User: The target is the periplasmic heavy metal sensor from Segatella.

Target sequence: MKFKIIMLLVALMMSVQVWSDNPERVKAKFDPKRFEAEMEQFITSQAALSPSEAASFFPVYREMQKKARVLFEEMRRCHMTDLSNQRACKQAIIKMDELDLELKEVQRTYHLKFMKVLSPAKVLKIIKAEEKFHRNAFKRMVQRRQNND

Starting minibinder: MTDEELVKEFYENVTDEMLDKIFDKFPSDILFFIYVYPQGKKGETWDEVDKALDELLAKIVKAMQNE

In silico complex, binder last:
Amino acid sequence: MKFKIIMLLVALMMSVQVWSDNPERVKAKFDPKRFEAEMEQFITSQAALSPSEAASFFPVYREMQKKARVLFEEMRRCHMTDLSNQRACKQAIIKMDELDLELKEVQRTYHLKFMKVLSPAKVLKIIKAEEKFHRNAFKRMVQRRQNND
Amino acid sequence: MTDEELVKEFYENVTDEMLDKIFDKFPSDILFFIYVYPQGKKGETWDEVDKALDELLAKIVKAMQNE
Repeated sequence: MKFKIIMLLVALMMSVQVWSDNPERVKAKFDPKRFEAEMEQFITSQAALSPSEAASFFPVYREMQKKARVLFEEMRRCHMTDLSNQRACKQAIIKMDELDLELKEVQRTYHLKFMKVLSPAKVLKIIKAEEKFHRNAFKRMVQRRQNND
Repeated sequence: MTDEELVKEFYENVTDEMLDKIFDKFPSDILFFIYVYPQGKKGETWDEVDKALDELLAKIVKAMQNE
């Protein structure tokens, strides 16, 4: 089993890009476009979106995701605050709470926009599919870390 | 017990059910990790991703033990 997986990864690297002697480099970097494509395919399947529904929905979904990613990047900067600097810590806490509120507002706004192009039942299925995708991604990250002990 | 020892014990004993319970209880922290902390977008190494995951899990395990 492990040898099949290794040989498949090597073949993919040789067929697509210049491969590296360091196998950990092959898996070292997150590909955000692949992650997005996998998530959109999963949502389409789980919510049973027709091609017409997907064409109307995903442009709006990508707008929401773009806004959410900006907020997550700002949250990351707050998380990196020097803990010995009390003023910076206070400002980081205030900013993190503001960013949390903004994220909820983005979600609320876009859930309403989704319902302009899809039924509420389809939108709820999409929200559930998104949660399931994130749950599965978390599990895969833990499993990968287990195997790299 | 050190954070490193807690996390090592966690990885040795973790089940799918435990991961579901963790996700249900700490969804915001996990989403923060998935989207903010080192998903390779900036050229981060897997060592950096693993460190961030270990730190997240150490905090979660300690929070669950203090309940």

Model: All structures and effects on binding here are computed predictions, and none comes from an experiment.

User: The binder's Tyr11 rests against target Val142, Arg145 and Gln146, and its Leu57 against target Phe138. Does the Y11R/L57P variant retain less affinity than the starting baseline?

Model: Yes, it is predicted to retain far less. No reliable bound arrangement emerges. Proline may disrupt the binder's fourth helix, and arginine may repel target Arg145, but their effects cannot be separated.

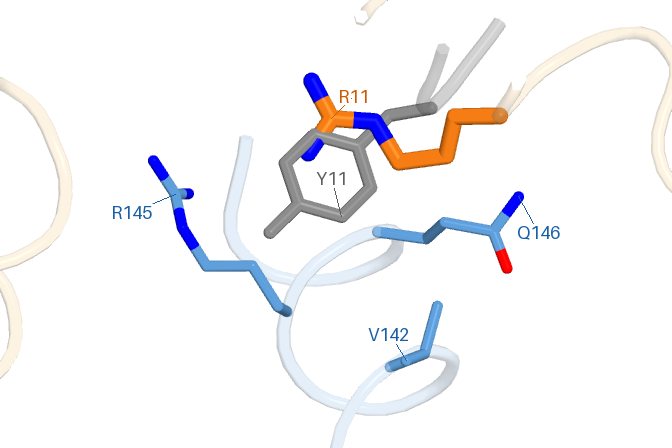
Y11R is overlaid on the baseline pose, with the old side chain gray, the new one orange, and target Val142, Arg145 and Gln146 blue. Only one of the repeated predictions is pictured each time, with dashes for its possible hydrogen bonds; the text counts only contacts that most of the models share.

User: Binder Phe23 lies against target His134, Arg135 and Phe138. Can F23Y be regarded as beneficial for engagement?

Model: No, it is predicted to be inconsequential. Tyrosine keeps those contacts and adds target Glu131, while a shifted pose lets binder Gln39 hydrogen-bond to target Arg69. Either aromatic ring seems to fit.

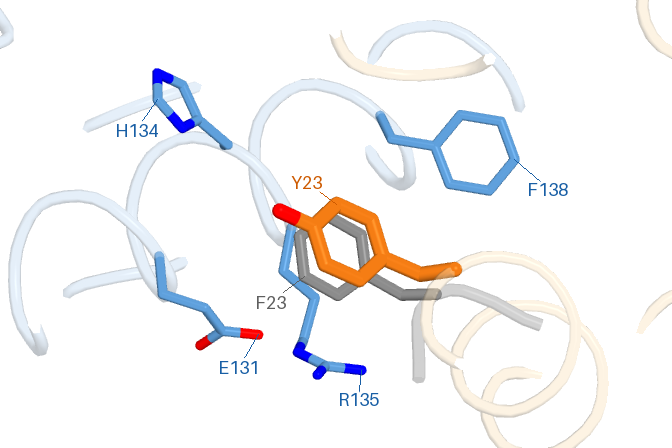
F23Y is shown with target Glu131, His134, Arg135 and Phe138.

User: Binder Leu31 contacts target His134, and the loop residue Gly43 grazes target Lys29. Is L31G/G43D worth synthesizing for tighter binding?

Model: No, it is expected to bind worse. Gly31 has no lasting contact, Asp43 still only grazes Lys29, and binder Tyr35 loses its hydrogen bond to His134 as the pose shifts. Glycine may cost both packing and helix stability, though neither mutation is isolated.

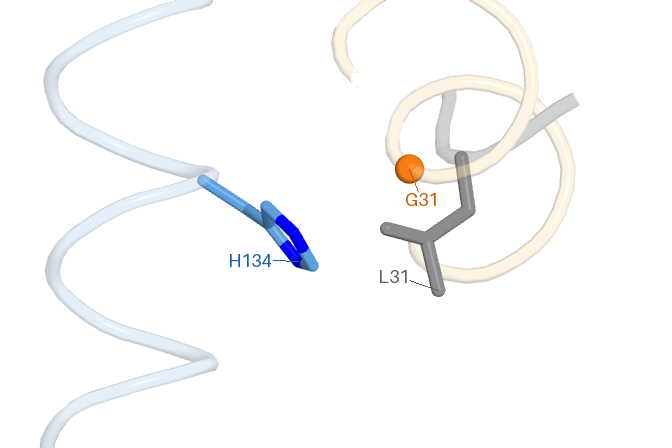
L31G appears beside target His134.

User: Binder Asp50 forms a salt bridge with target Arg144 and touches Arg145, while binder Leu53 meets target Met141, Val142 and Arg145. Does D50A/L53V retain less affinity than the baseline?

Model: Yes, far less in the prediction. The binder sits differently, with Ala50 lacking a stable partner and Val53 meeting target Leu8 and Ala11. Losing a charge pair and nonpolar bulk together probably unseats the fourth helix.

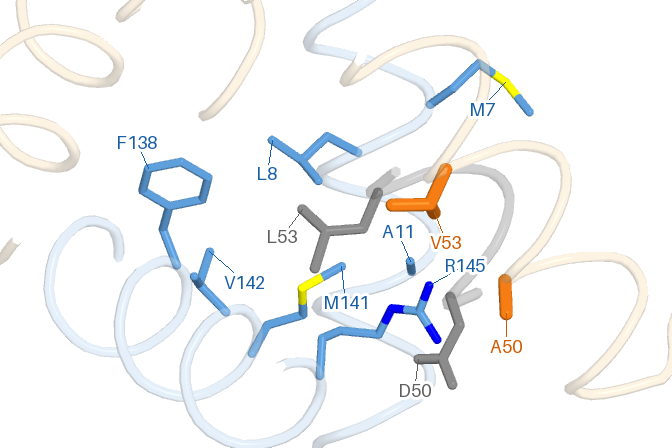
D50A and L53V are drawn with target residues including Leu8, Ala11, Met141, Val142 and Arg145.

User: F23L removes the binder's ring beside target His134, Arg135 and Phe138. Is that beneficial?

Model: No, it is predicted to be detrimental. In a shifted pose, Leu23 touches target Arg135, Phe138 and Lys139 but misses His134, and binder Leu19 leaves Phe138. Since tyrosine is tolerated, this patch probably prefers a broad, flat ring.

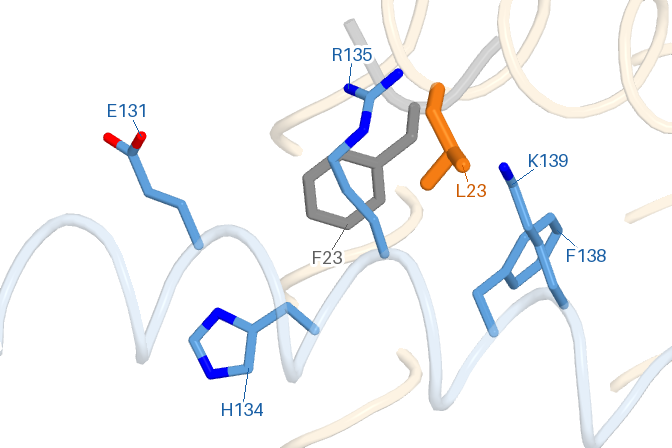
F23L is shown among target Glu131, His134, Arg135, Phe138 and Lys139.

User: Binder Leu19 nestles against target Phe138, Lys139 and Val142, and binder Gln39 touches target Phe30. Is L19D/Q39I worth making?

Model: No, its predicted binding is far worse. The binder cannot be placed with confidence. Putting a charge against nonpolar Phe138 and Val142 is a plausible cause, although Q39I may contribute.

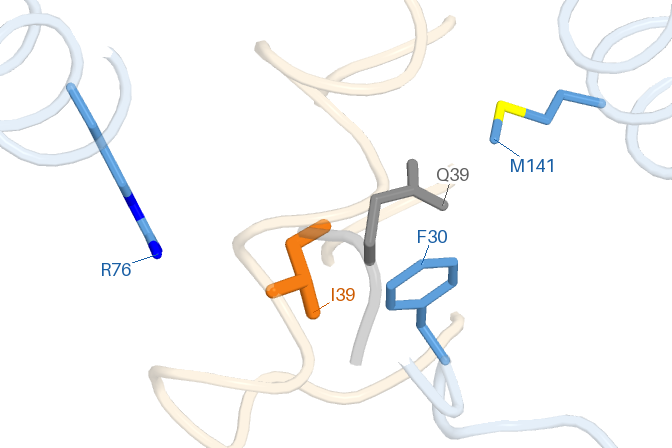
Q39I is overlaid on the baseline pose near target Phe30, Arg76 and Met141.

User: Ile30, in the binder's third helix, touches target Phe138. Does I30W retain less affinity?

Model: Yes, modelled affinity falls sharply. Tryptophan contacts target His134, Ala137 and Phe138 and hydrogen-bonds to the His134 backbone. However, the pose shifts, parting binder Asp16 from target Lys139 and binder Leu53 from target Arg145. The bulky ring probably gains local contacts at the expense of the overall fit.

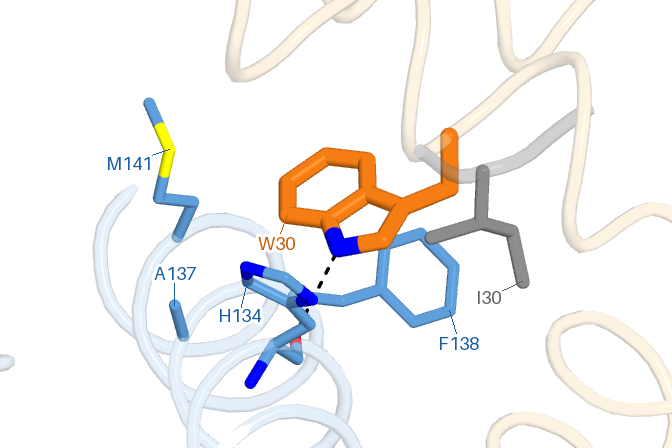
I30W appears with target His134, Ala137, Phe138 and Met141.

User: Binder Phe32, in the same helix, leans on target Met75 and His79. Can F32E be regarded as beneficial?

Model: Yes, it is predicted to be beneficial, and it becomes the baseline. Glu32 lies along target Phe72, Met75 and Arg76, hydrogen-bonding to His79 and the Arg76 backbone. With the pose shifted, binder Leu31 reaches target Phe72 and binder Tyr35 hydrogen-bonds to target Gln65. Glutamate likely suits the neighboring histidine and arginine while its carbon stem preserves some packing.

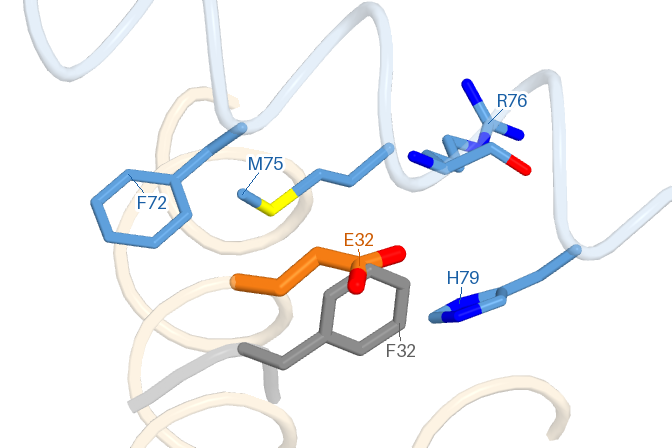
F32E is shown with target Phe72, Met75, Arg76 and His79.

User: The binder's Asp16 and loop residue Glu44 form salt bridges with target Lys139 and Arg76, respectively. Is D16E/E44Y worth synthesizing?

Model: Likely yes, since predicted binding improves, and both mutations join the baseline. Glu16 keeps the Lys139 bridge, while Tyr44 gives up Arg76 and forms a backbone-to-backbone hydrogen bond with target Phe30. Binder Tyr35 gains target Ala68 and Arg69 but loses its bond to His134. A better-seated loop or glutamate's longer reach could explain the gain.

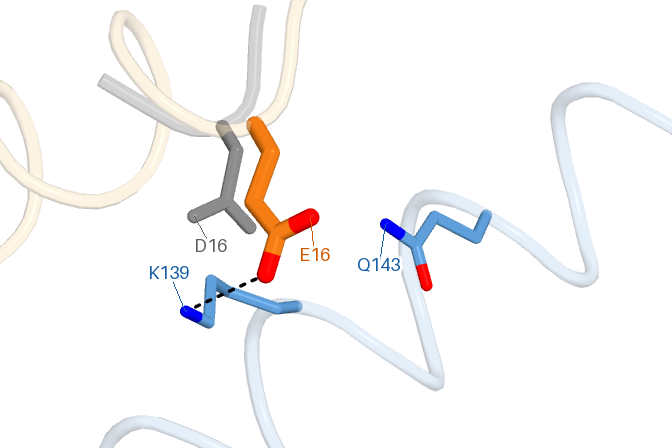
D16E appears beside target Lys139 and Gln143.

User: Y11L replaces the binder tyrosine that meets target Val142, Arg145 and Gln146. Does this variant retain less affinity than the new baseline?

Model: No, computed affinity is about the same, so the baseline stands. Leucine loses Val142 but keeps the other two contacts and a backbone hydrogen bond to Gln146, suggesting the ring is dispensable.

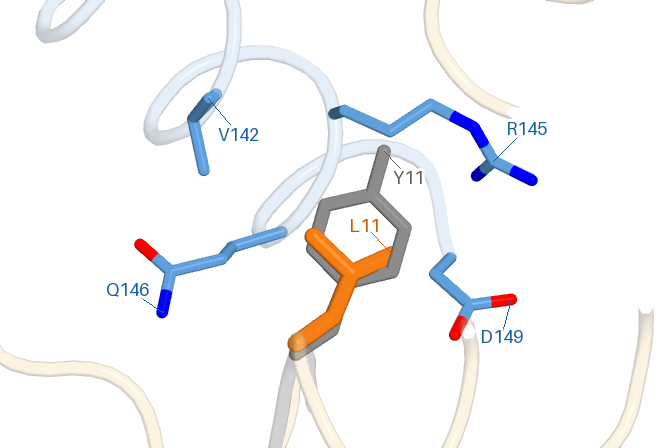
Y11L is drawn with target Val142, Arg145, Gln146 and Asp149.

User: Binder Gln39 now touches target Phe35 and hydrogen-bonds to His134, while binder Gly40 brushes target Pro32 and Arg69. Is Q39L/G40L beneficial?

Model: No, it is predicted to be strongly detrimental. There is no dependable pose from which to read contacts. The loop after the third helix may need glycine's flexibility, but this pair alone cannot establish that.

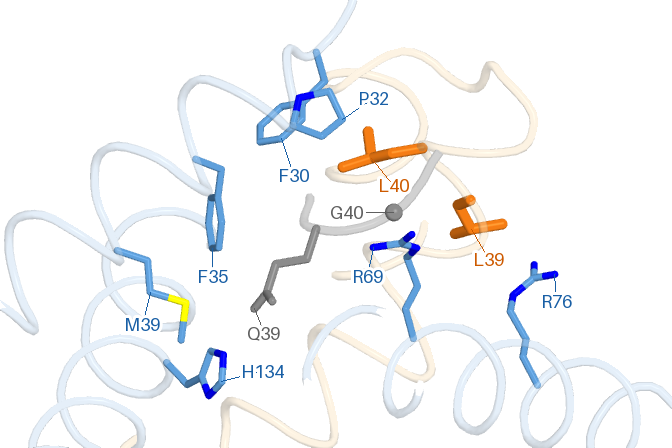
Q39L and G40L are overlaid on the baseline pose near target Pro32, Phe35, Arg69 and His134.

User: Binder Asp20 forms salt bridges with target Arg135 and Lys139, and binder Val36 contacts target Glu73 and Arg76. Is D20Q/V36Q worth making for tighter binding?

Model: No, it is expected to bind far worse. Gln20 only skims the two basic residues, and Gln36 keeps just Arg76. Neutralizing an acid that serves two positive partners is probably costly, though V36Q may share the blame.

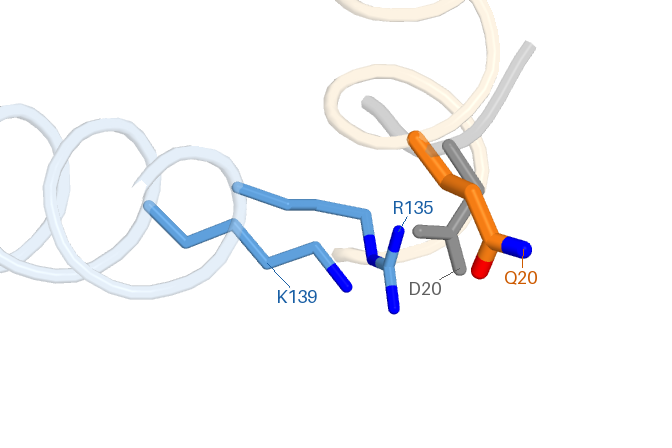
D20Q is shown with target Arg135 and Lys139.

User: Binder Glu16 pairs with target Lys139. Does E16F retain less affinity?

Model: Yes, it is predicted to retain much less. The complex has no convincing arrangement. Phenylalanine cannot form the salt bridge, which may matter, but there are no contacts to confirm the cause.

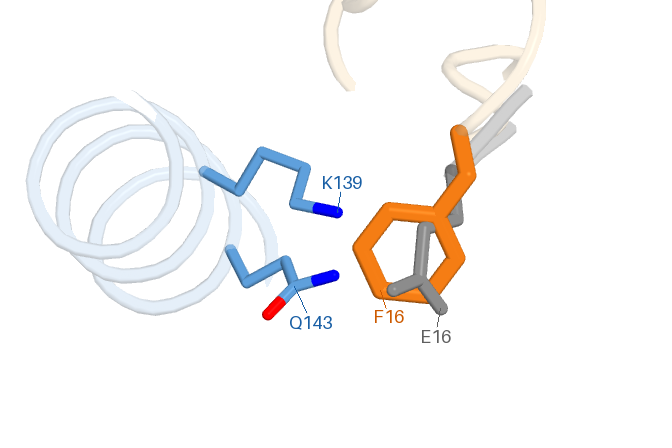
E16F is overlaid on the baseline pose beside target Lys139 and Gln143.

User: Binder Leu57 now contacts target Phe138 and Val142. Can L57M be regarded as beneficial?

Model: No, its modelled effect is inconsequential. Methionine keeps Phe138 and loses Val142, while binder Asp50 gains a salt bridge to target Arg145. Another helix-friendly nonpolar residue apparently serves about as well.

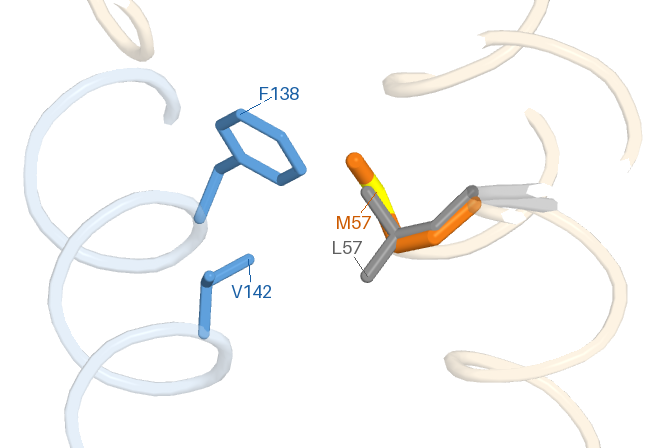
L57M appears with target Phe138 and Val142.

User: E16Y/W46M changes the binder's glutamate beside target Lys139 and its tryptophan against target Phe30 and Arg144. Is it worth synthesizing?

Model: Probably not, as predicted binding looks unchanged, and the baseline stays. Tyr16 rests on Lys139 without a salt bridge. Met46 keeps both contacts and a backbone hydrogen bond to target Ala28, and adds target Trp19 and Val26. The bridge thus seems dispensable here, perhaps through compensation by Met46, but the contacts do not settle why E16F fares so differently.

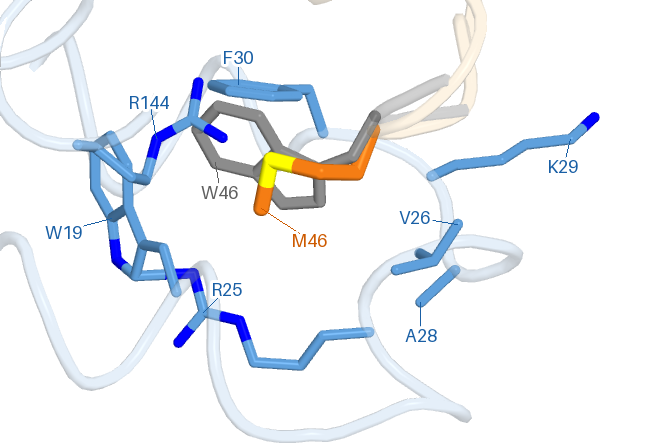
W46M is drawn with target residues including Trp19, Val26, Ala28, Phe30 and Arg144.

User: Binder Pro38 touches target Phe30, Phe35 and Met141, and binder Gln39 meets target Phe35 and His134. Does P38L/Q39L retain less affinity than the baseline?

Model: No, it is predicted to hold more, and both mutations are kept. Leu38 preserves proline's contacts, and Leu39 lies against target Phe35, Glu36 and Met39. Binder Trp46 gains target Met141, and binder Asp47 forms a backbone hydrogen bond with target Val26. Replacing proline may steady the helix while the leucines cover a largely nonpolar patch. Q39L also occurs in the unfavorable pair with G40L, so its partner mutation seems decisive, and its own contribution is unknown.

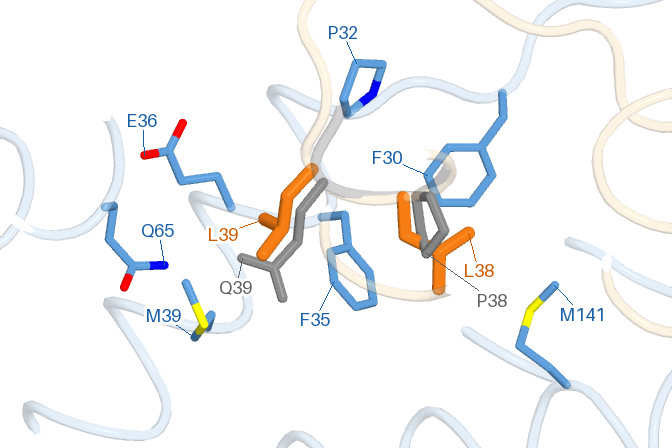
P38L and Q39L are shown with target residues including Phe30, Phe35, Glu36, Met39 and Met141.

User: Which design is best overall?

Model: The variant carrying D16E, F32E, P38L, Q39L and E44Y, which is predicted to bind far better than the start.

Its sequence: MTDEELVKEFYENVTEEMLDKIFDKFPSDILEFIYVYLLGKKGYTWDEVDKALDELLAKIVKAMQNE

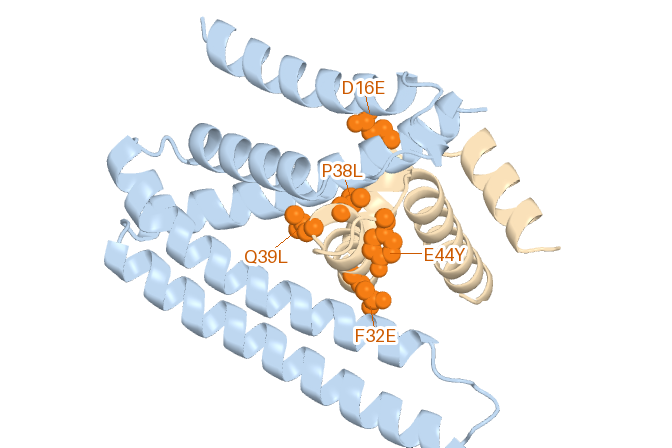
The whole complex shows the target in pale blue and the binder in pale orange, with side chains that differ from the start as orange spheres.

User: What does this target want from a binder?

Model: The predictions favor nonpolar cover for target Phe138, Met141 and Val142, supplied by binder Leu19, Ile30, Leu53 and leucine or methionine at 57, with an aromatic ring at 23. Binder Leu31 covers target Phe72 and His134, and the leucines at 38 and 39 together suit the patch around target Phe30 and Phe35.

Around these patches, they favor acids facing basic or polar groups: binder Asp20 at target Arg135 and Lys139, binder Asp50 at target Arg144, and binder Glu32 at target Arg76 and His79, the only gain traced to one mutation. Binder Glu16 and Tyr44 are favored as a pair, while position 11 accepts tyrosine or leucine.

They disfavor tryptophan at binder position 30, leucine at 23 and phenylalanine at 16. Less certainly, because the mutations come in pairs, they argue against a charge at 19, glycine at 31, proline at 57, leucine in place of Gly40, and removing the acids at 20 and 50.